# Reading a nanobody interface, mutant by mutant

The target is a nucleotidyltransferase domain-containing protein from Bacillota.

Target sequence: MLGVESIKDQNILELLSKIQEELLKLFGNKLKNTILYGSYARLENTSDSDIDIMVLVDEENRDLRQYEDRITDIMVDLSLEYDVVVSIISESYEVYKGHSDILPFFNNVKKEGVTLYG

Starting nanobody, numbered sequentially along its chain: QVQLVESGGGLVQPGGSLRLSCAASGFTPVLLSIVAMGWFRQAPGQGLEAVAAINGYDGTTYYADSVKGRFTISRDNSKNTLYLQMNSLRAEDTAVYYCAAGLILGGLESFKVGYWGQGTLVTVSS

Here is the predicted structure of the unmutated complex.
């Protein structure tokens, strides 16, 4: 039976595309991966679920702070436009790679995340 | 505006082959790299069945057990076109075939479709 396509599902794909476009503008060639995680990646999402994004960047963690205001702007602007909470966390690519089998949060992202870029 | 347009359906004898095409337009390059694309089918009086999918990011392919070894999904990024090569066709492959784009995690049962095509009829009959 053909299911009814949701306008919200189309909106989510457009939202993910716009998030990725903004992250590419922000990080350029330093952007290593963009990963969707959380309830949306697990297919446990509801209409109220957040869009949870981890971005892996070729920077040291302490240098990621320079991007915080721009990331906040992306989250706020797109959350308002699409009426959904967008959560973006940035992490050093090298720290993630070195700890993804050790730290429970990184391990969960590795196992269950949907890679959108990289 | 995103559009998916299928072509290549028709009448074919059992054991025969057919190639379906799906032309994608209105997708930005970033959206194309995010979406998985695939084929669903609906036989008369039956529910919708996921047939095959290919992930835009890494090209991983997925197939329903009923078509493994007979159908091949592929994608030509230079033409923004998705293909389904259907070989060794059987009467039970008769259906309307729909092109789809969405997100997939782990298998066809997790294929969450955001965009649908209009469908193309495939009839396998002697």
């Amino acid at each position: 039976m053909l299911g009814v396509e949701s306008i919200k599902d189309q909106n989510i794909l457009e939202l993910l595309s716009k998030i990725q476009e903004e992250l590419l503008k922000l990080f350029g060639n330093k952007l290593k991966n963009t990963i969707l995680y959380g309830s949306y990646a697990r297919l446990e999402n509801t209409s109220d679920s957040d869009i949870d994004i981890m971005v892996l960047v070729d920077e040291e963690n302490r240098d990621l702070r320079q991007y915080e205001d721009r990331i906040t702007d992306i989250m706020v602007d797109l959350s308002l436009e699409y009426d959904v909470v967008v959560s973006i966390i940035s992490e050093s690519y090298e720290v993630y790679k070195g700890h993804s089998d050790i730290l429970p949060f990184f391990n969960n992202v590795k196992k269950e995340g949907v890679t959108l870029y990289g | 505006q995103v559009q998916l347009v299928e072509s290549g359906g028709g009448l074919v004898q059992p054991g025969g082959s057919l190639r379906l095409s799906c032309a994608a337009s209105g997708f930005t390059p970033v959206l194309l790299s995010i979406v998985a694309m695939g084929w669903f089918r609906q036989a008369p009086g039956q529910g919708l069945e996921a047939v095959a999918a290919i992930n835009g990011y890494d090209g991983t392919t997925y197939y329903a057990d009923s078509v493994k070894g007979r159908f091949t999904i592929s994608r030509d990024n230079s033409k923004n076109t998705l293909y389904l090569q259907m070989n060794s066709l059987r009467a039970e492959d008769t259906a309307v075939y729909y092109c789809a784009a969405g997100l997939i995690l782990g298998g066809l049962e997790s294929f969450k479709v955001g965009y649908w095509g209009q469908g193309t009829l495939v009839t396998v009959s002697s």

All structures and outcomes here are a model's predictions, plausible but untested by experiment.

## The three binding loops

Problem: The starting binder is the first reference. What happens on changing tyrosine 57 to serine in CDR2, with leucine 105 to asparagine and tyrosine 115 to arginine in CDR3?

Solution: The mutant is predicted to be deleterious. In the reference, Tyr57 rests on target Thr115 and Gly118, Leu105 on target Val114, and Tyr115 on target Gln10 and Leu13. The mutant cannot be placed reliably, perhaps because three packing side chains become more polar at once.

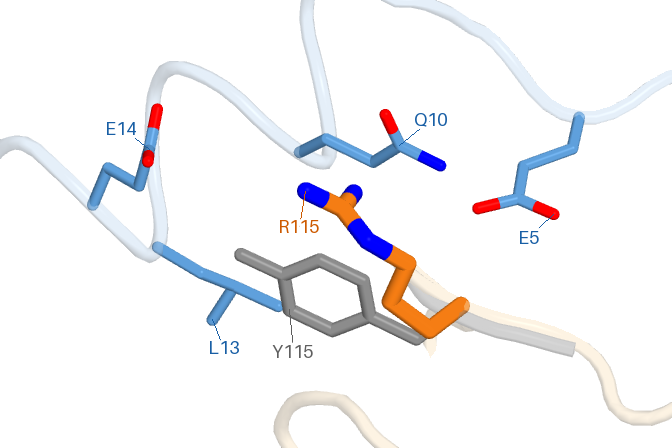
Tyrosine 115 to arginine, overlaid on the reference pose, with the old side chain gray, the new one orange and target residues, including Gln10 and Leu13, blue. Only one of the repeated predictions is pictured each time, with dashes for its possible hydrogen bonds; the discussion ignores those that don't recur across predictions.

Problem: How does the binder respond to threonine 28 to arginine in CDR1 and lysine 112 to asparagine in CDR3?

Solution: A deleterious effect is predicted. Thr28 only grazes target Glu21, whereas Lys112 forms a salt bridge with target Asp9, which uncharged asparagine cannot do. No dependable complex emerges to show which edit matters.

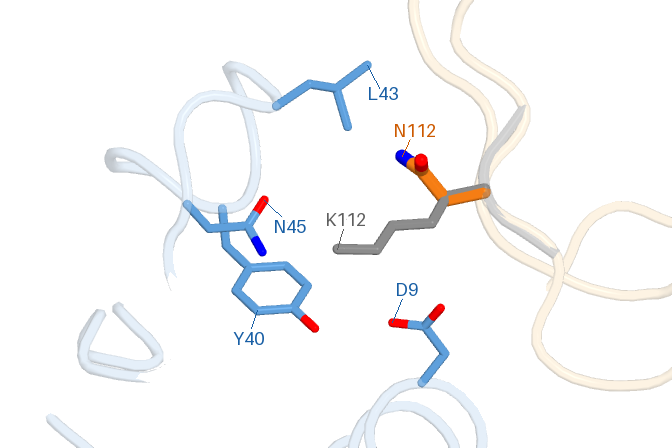
Lysine 112 to asparagine, overlaid on the reference pose near target Asp9 and Leu43.

Problem: What follows from threonine 60 to arginine in CDR2, plus leucine 105 to tyrosine and glycine 106 to arginine in CDR3?

Solution: Together they are predicted to be deleterious. Of the original residues, only Leu105 has a steady partner, target Val114. Added bulk or the loss of glycine's flexibility could disturb CDR3, but the mutant's position is too uncertain to tell.

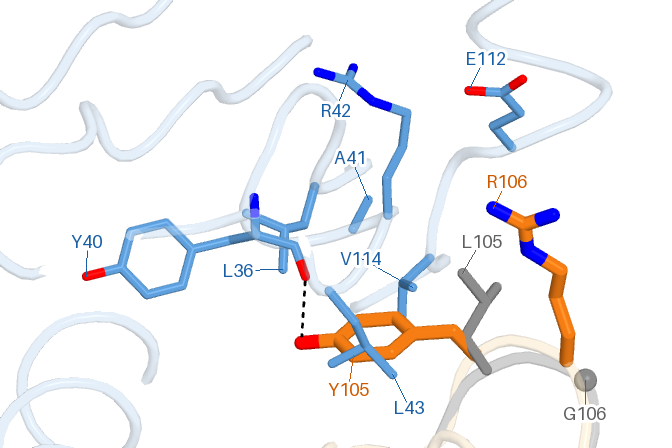
Leucine 105 to tyrosine and glycine 106 to arginine, with target Leu43, Glu112 and Val114.

Problem: What about isoleucine 34 to threonine in CDR1 and leucine 105 to valine in CDR3?

Solution: This pair is predicted to be deleterious. Ile34 lies against Leu16, Ser17 and Gln20 of a target helix and Leu116 of a target strand, while Leu105 meets target Val114. Both replacements offer less nonpolar surface, which may be why no clear binding mode appears.

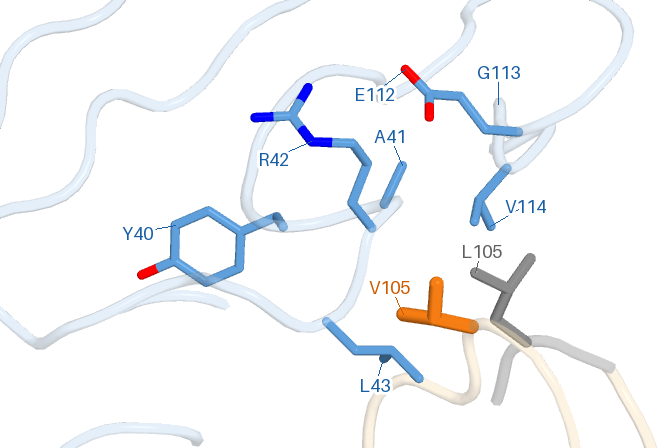
Leucine 105 to valine, with target Ala41, Leu43 and Val114.

Problem: How do serine 33 to phenylalanine in CDR1 and tyrosine 115 to arginine in CDR3 fare?

Solution: They are predicted to be deleterious, and the complex is poorly defined. Ser33 merely brushes target Leu116, while Tyr115 covers target Gln10 and Leu13. A charged arginine may suit that leucine less than a ring does, though neither mutant carrying Arg115 isolates it.

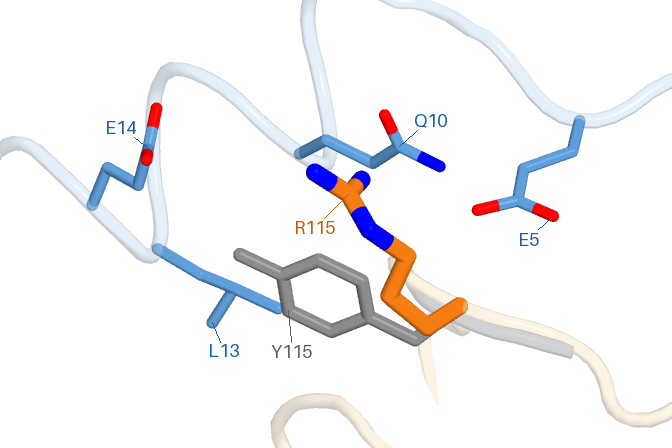
Tyrosine 115 to arginine, superimposed on the reference pose beside target Gln10 and Leu13.

## CDR1 and CDR3

Problem: What comes of leucine 31 to threonine in CDR1 with valine 113 to alanine in CDR3?

Solution: The predicted effect is deleterious. Leu31 leans on Leu13 and Ser17 of the target helix, and Val113 skims target Glu5 and Asp9. Shorter side chains might leave gaps, but the model gives no trustworthy arrangement to inspect.

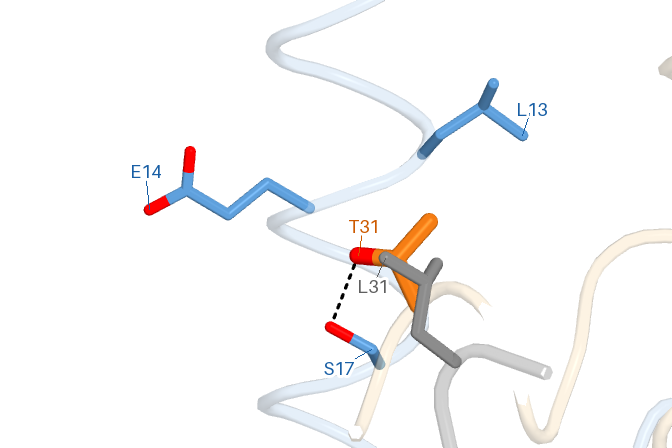
Leucine 31 to threonine, facing target Leu13, Glu14 and Ser17.

Problem: At the same positions, what do leucine 31 to serine and valine 113 to histidine do?

Solution: These too are predicted to be deleterious, with the docking unresolved. Both mutants put a small polar residue opposite target Leu13, suggesting that Leu31 supplies useful hydrophobic cover, although the edits at 113 could also be responsible.

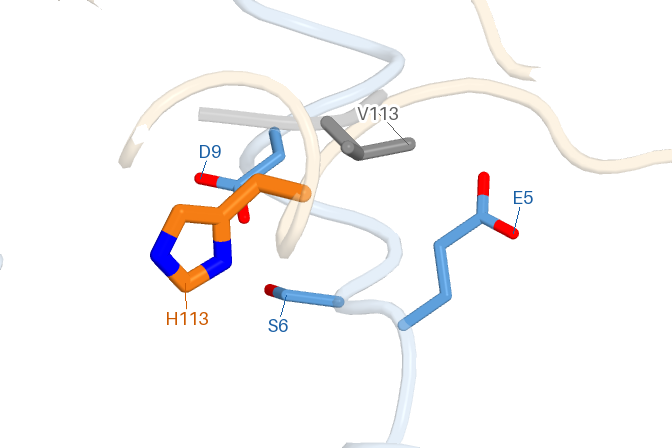
Valine 113 to histidine, laid onto the reference pose near target Glu5, Ser6 and Asp9.

Problem: Within CDR3, what is the effect of glutamate 109 to aspartate and lysine 112 to leucine?

Solution: The mutant is predicted to be strongly beneficial and becomes the reference. Residue 109 has no lasting target contact before or after. Leu112 packs against target Asp9 in place of the salt bridge, so that charge pair appears dispensable. Elsewhere, Leu31 gains a backbone hydrogen bond to target Ser17, and Leu105 leaves target Val114 and now lies on target Leu43. The contrast with Asn112 hints that a nonpolar side chain suits this position, but neither edit is tested alone.

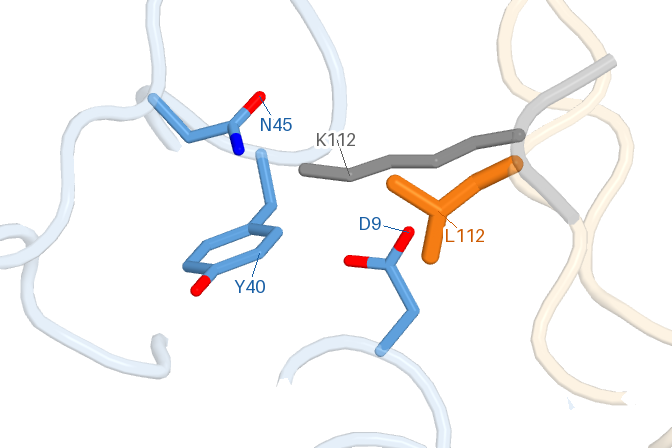
Lysine 112 to leucine, with target Asp9, Tyr40 and Asn45.

Problem: With Asp109 and Leu112 carried forward, how do isoleucine 34 to glycine in CDR1 and leucine 105 to phenylalanine in CDR3 fare?

Solution: A strongly deleterious effect is predicted. Glycine removes the side chain that meets target Ser17, Gln20 and Leu116, and phenylalanine brings a rigid ring to the position facing target Leu43. Either a cavity or crowding could explain why no convincing complex forms.

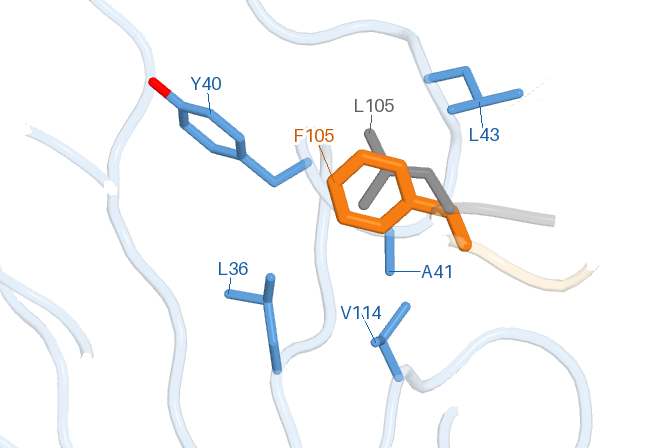
Leucine 105 to phenylalanine, overlaid on the reference pose by target Leu43 and Val114.

## CDR2 and the other loops

Problem: What results from asparagine 55 to arginine in CDR2 and glycine 107 to aspartate in CDR3?

Solution: The pair is predicted to be neutral and is not kept. Neither position steadily touches the target in either design, which probably lets both accept a charge. Meanwhile, Ile34 picks up target Leu16 and Tyr57 loses target Tyr117.

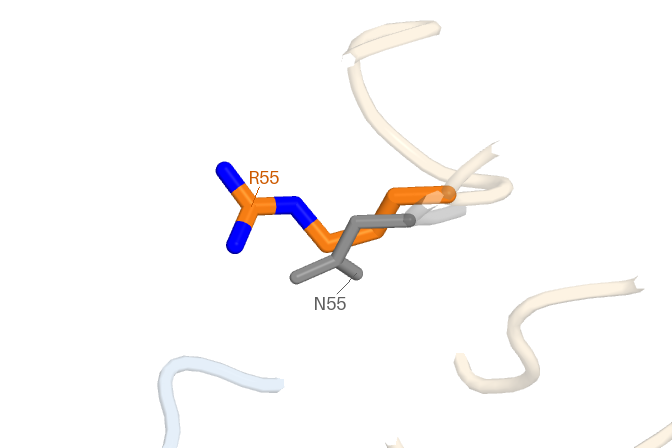
Asparagine 55 to arginine, with no target residue near enough to draw.

Problem: How does the model judge isoleucine 34 to leucine in CDR1 with glycine 114 to serine in CDR3?

Solution: It predicts them to be strongly deleterious. Leu34 keeps target Ser17 and Leu116 but trades Gln20 for Leu16. Ser114 settles against target Gln10 and Leu13, which glycine only skimmed. Val35 gains contact with target Leu13 as Leu103 loses it, and Leu112 leaves target Asp9. Altered branching and an added side chain may upset a close fit, but these exchanges do not clearly explain so large an effect.

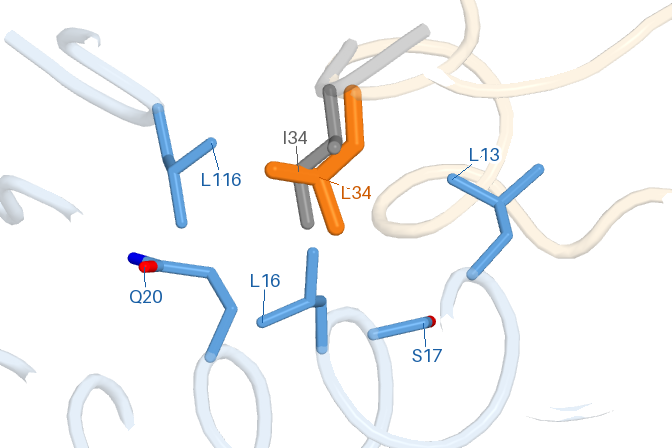
Isoleucine 34 to leucine, among target Leu16, Ser17, Gln20 and Leu116.

Problem: What happens with tyrosine 57 to phenylalanine in CDR2 and leucine 112 to valine in CDR3?

Solution: This mutant is predicted to be deleterious. Lacking the hydroxyl, Phe57 retains target Thr115 and Gly118 but not Tyr117. Val112 still reaches target Asp9, Val35 gains target Leu13, and Ser110 loses target Leu43. The neutral mutant also lacks the Tyr117 contact, so that loss alone is an unlikely cause.

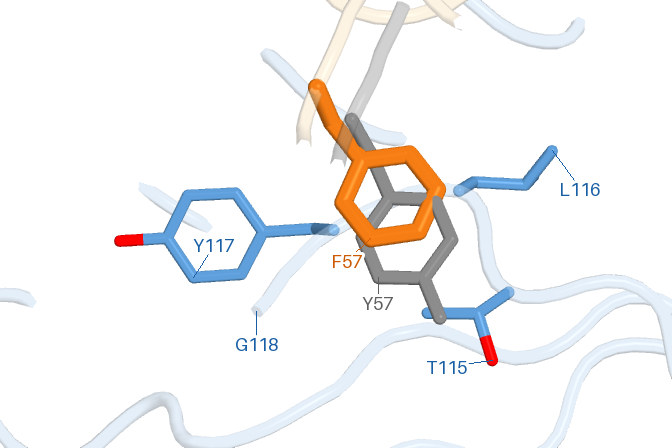
Tyrosine 57 to phenylalanine, beside target Thr115, Tyr117 and Gly118.

Problem: What follows from tyrosine 57 to arginine in CDR2, with leucine 103 to threonine and leucine 105 to phenylalanine in CDR3?

Solution: The combination is predicted to be strongly deleterious. In the reference, Tyr57 meets the target's C-terminal residues, Leu103 target Leu13, and Leu105 target Leu43. Disturbing three packing sites together may be what leaves the binder without a credible placement.

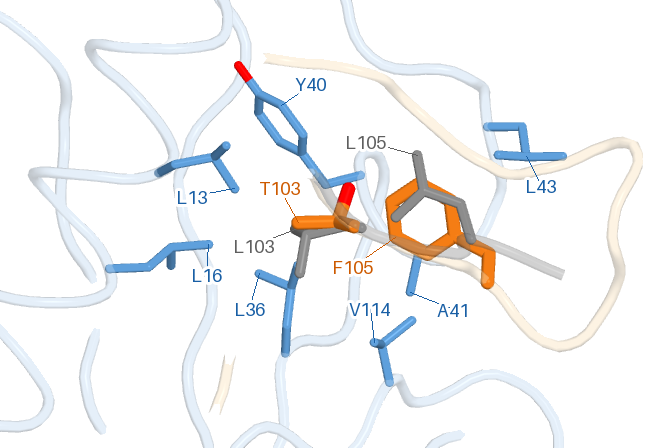
Leucine 105 to phenylalanine and leucine 103 to threonine, laid onto the reference pose near target Leu13 and Leu43.

## CDR3 and its surroundings

Problem: What do glycine 107 to glutamate, leucine 108 to isoleucine and serine 110 to glutamate, all in CDR3, do?

Solution: They are predicted to be strongly beneficial, making this mutant the reference. Two formerly unengaged positions find partners: Glu107 meets target Glu112, and Ile108 target Leu43. Residue 110 moves from target Leu43 to Gly3, Val4 and Glu5, hydrogen bonding to the Val4 backbone. Both new glutamates lie near acidic target residues, so packing and hydrogen bonding seem likelier explanations than charge attraction.

The binder also shifts. Its Phe40 reaches target Val4, and its Ala50 and Tyr62 reach target Leu2, while the backbones of Asp109, Phe111 and Val113 pair with the target's N-terminal stretch, much as strands do in a sheet. Leu31 gives up its hydrogen bond to target Ser17, Leu112 leaves target Asp9, and Tyr115 leaves target Gln10. No single edit can take the credit.

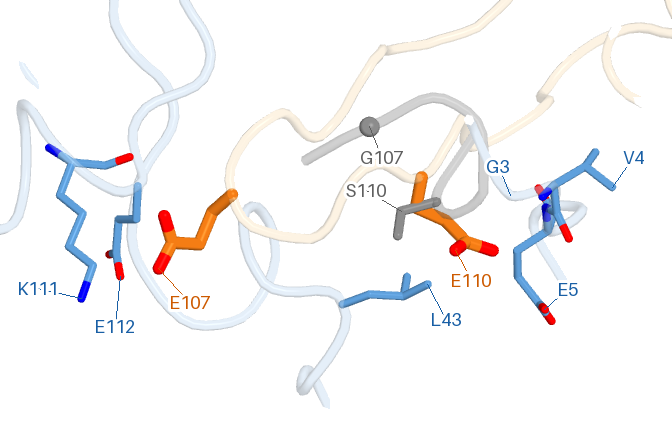
Serine 110 to glutamate and glycine 107 to glutamate, with target Gly3, Val4, Glu5 and Glu112.

Problem: On this reference, how do valine 113 to leucine and tyrosine 115 to asparagine in CDR3 fare?

Solution: The prediction is strongly deleterious, with no reliable bound structure. The Val113 backbone bonds to those of target Glu5 and Ile7, while Tyr115 hydrogen bonds to target Asn11 and covers it and Leu13. Leucine favors strands less than valine, and asparagine lacks the ring, so both may contribute.

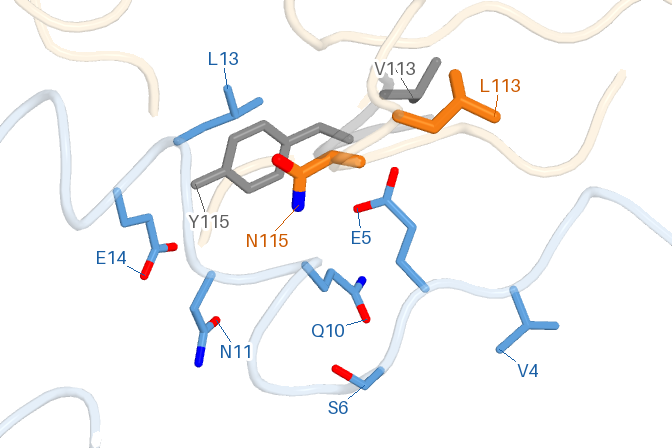
Valine 113 to leucine and tyrosine 115 to asparagine, near target Glu5, Asn11 and Leu13.

Problem: What about tyrosine 57 to phenylalanine in CDR2 with valine 113 to isoleucine in CDR3?

Solution: These edits are predicted to be strongly deleterious. Ile113 preserves the backbone pairing, but Phe57 keeps only target Thr115, losing Tyr117 and Gly118, and binder Tyr115 loses its hydrogen bond to target Asn11. Both Phe57 mutants fall behind, which suggests a role for the hydroxyl without proving one.

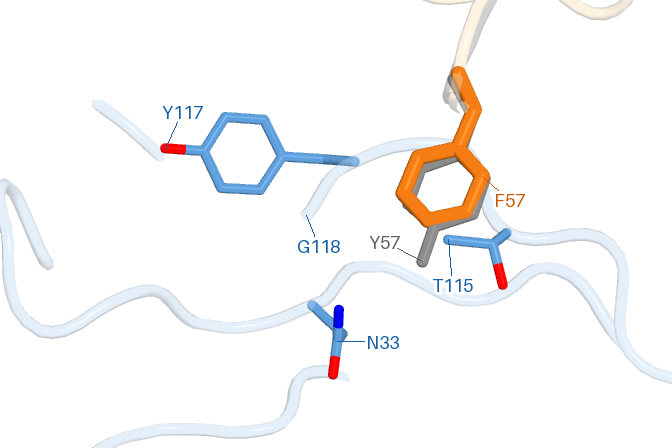
Tyrosine 57 to phenylalanine, with target Asn33, Thr115, Tyr117 and Gly118.

Problem: What comes of leucine 105 to tryptophan, glutamate 110 to serine and valine 113 to phenylalanine in CDR3?

Solution: The model predicts a strongly deleterious result. Trp105 keeps target Leu43, adds Ala41 and Val114, and hydrogen bonds to the Ala41 backbone. However, Ser110 and Phe113 lose the bonds to the target's N-terminal stretch, only brushing its Leu43 and Asp9, respectively. As the binder shifts, Phe40, Ala50 and Tyr57 part from target Val4, Leu2 and Tyr117. Leu112 gains target Asp9 and Leu13, and Gly114 gains a backbone hydrogen bond to target Gln10, but the new contacts apparently cannot replace the strand pairing.

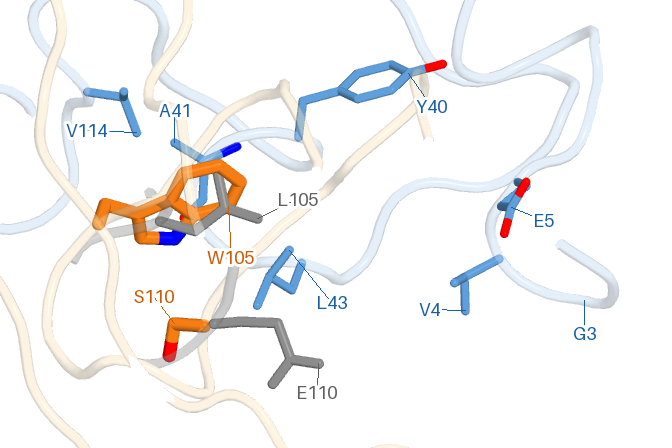
Leucine 105 to tryptophan and glutamate 110 to serine, with target Val4, Ala41 and Leu43.

Problem: How does the binder respond to leucine 31 to lysine in CDR1, plus alanine 101 to arginine and leucine 105 to isoleucine in CDR3?

Solution: This mutant is predicted to be strongly deleterious, and its placement is uncertain. Leu31 rests on target Leu13 and Ser17, and Ala101 grazes that same leucine, so two positive charges may be unwelcome there. Isoleucine could also change how residue 105 fits target Leu43.

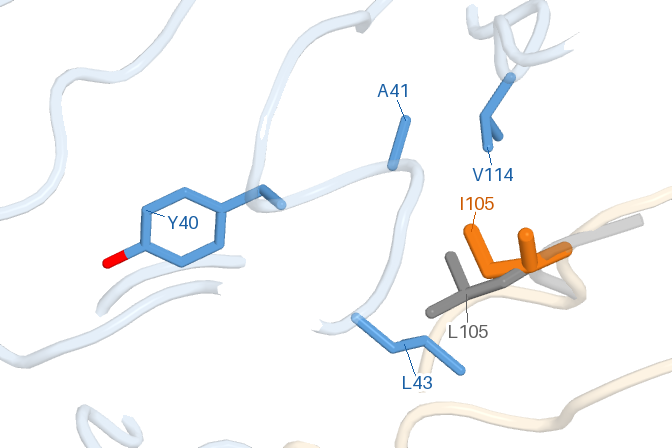
Leucine 105 to isoleucine, beside target Tyr40, Leu43 and Val114.

## The whole interface

The best design carries glycine 107 to glutamate, leucine 108 to isoleucine, glutamate 109 to aspartate, serine 110 to glutamate and lysine 112 to leucine. Together these are predicted to be strongly beneficial relative to the start, and the interface is modelled with confidence.

Final sequence: QVQLVESGGGLVQPGGSLRLSCAASGFTPVLLSIVAMGWFRQAPGQGLEAVAAINGYDGTTYYADSVKGRFTISRDNSKNTLYLQMNSLRAEDTAVYYCAAGLILGEIDEFLVGYWGQGTLVTVSS

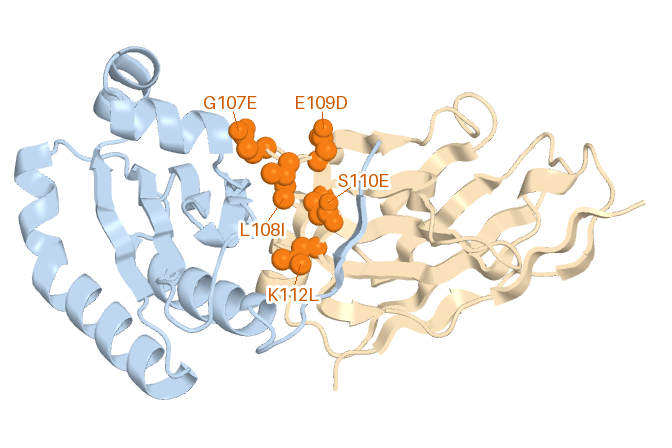
The final complex, with the target pale blue, the binder pale orange and side chains that differ from the start as orange spheres.

The predictions favor a CDR3 whose backbone pairs with target Gly3, Glu5 and Ile7. That arrangement has a hydrogen-bonding glutamate at binder position 110, valine at 113, and aliphatic residues at 105, 108 and 112 around target Leu43. Binder Phe40, Leu48, Ala50, Tyr62 and Trp116 cover target Leu2 and Val4.

They also favor hydrophobic Leu31, Ile34 and Leu103 against the target helix, Tyr115 beside target Asn11 and Leu13, and Tyr57 at the target's C-terminus. They disfavor making these positions smaller or charged, or trading strand pairing for bulky contacts, and even conservative swaps at 34, 57 and 113 appear risky. Because every mutant combines edits, each preference remains an inference.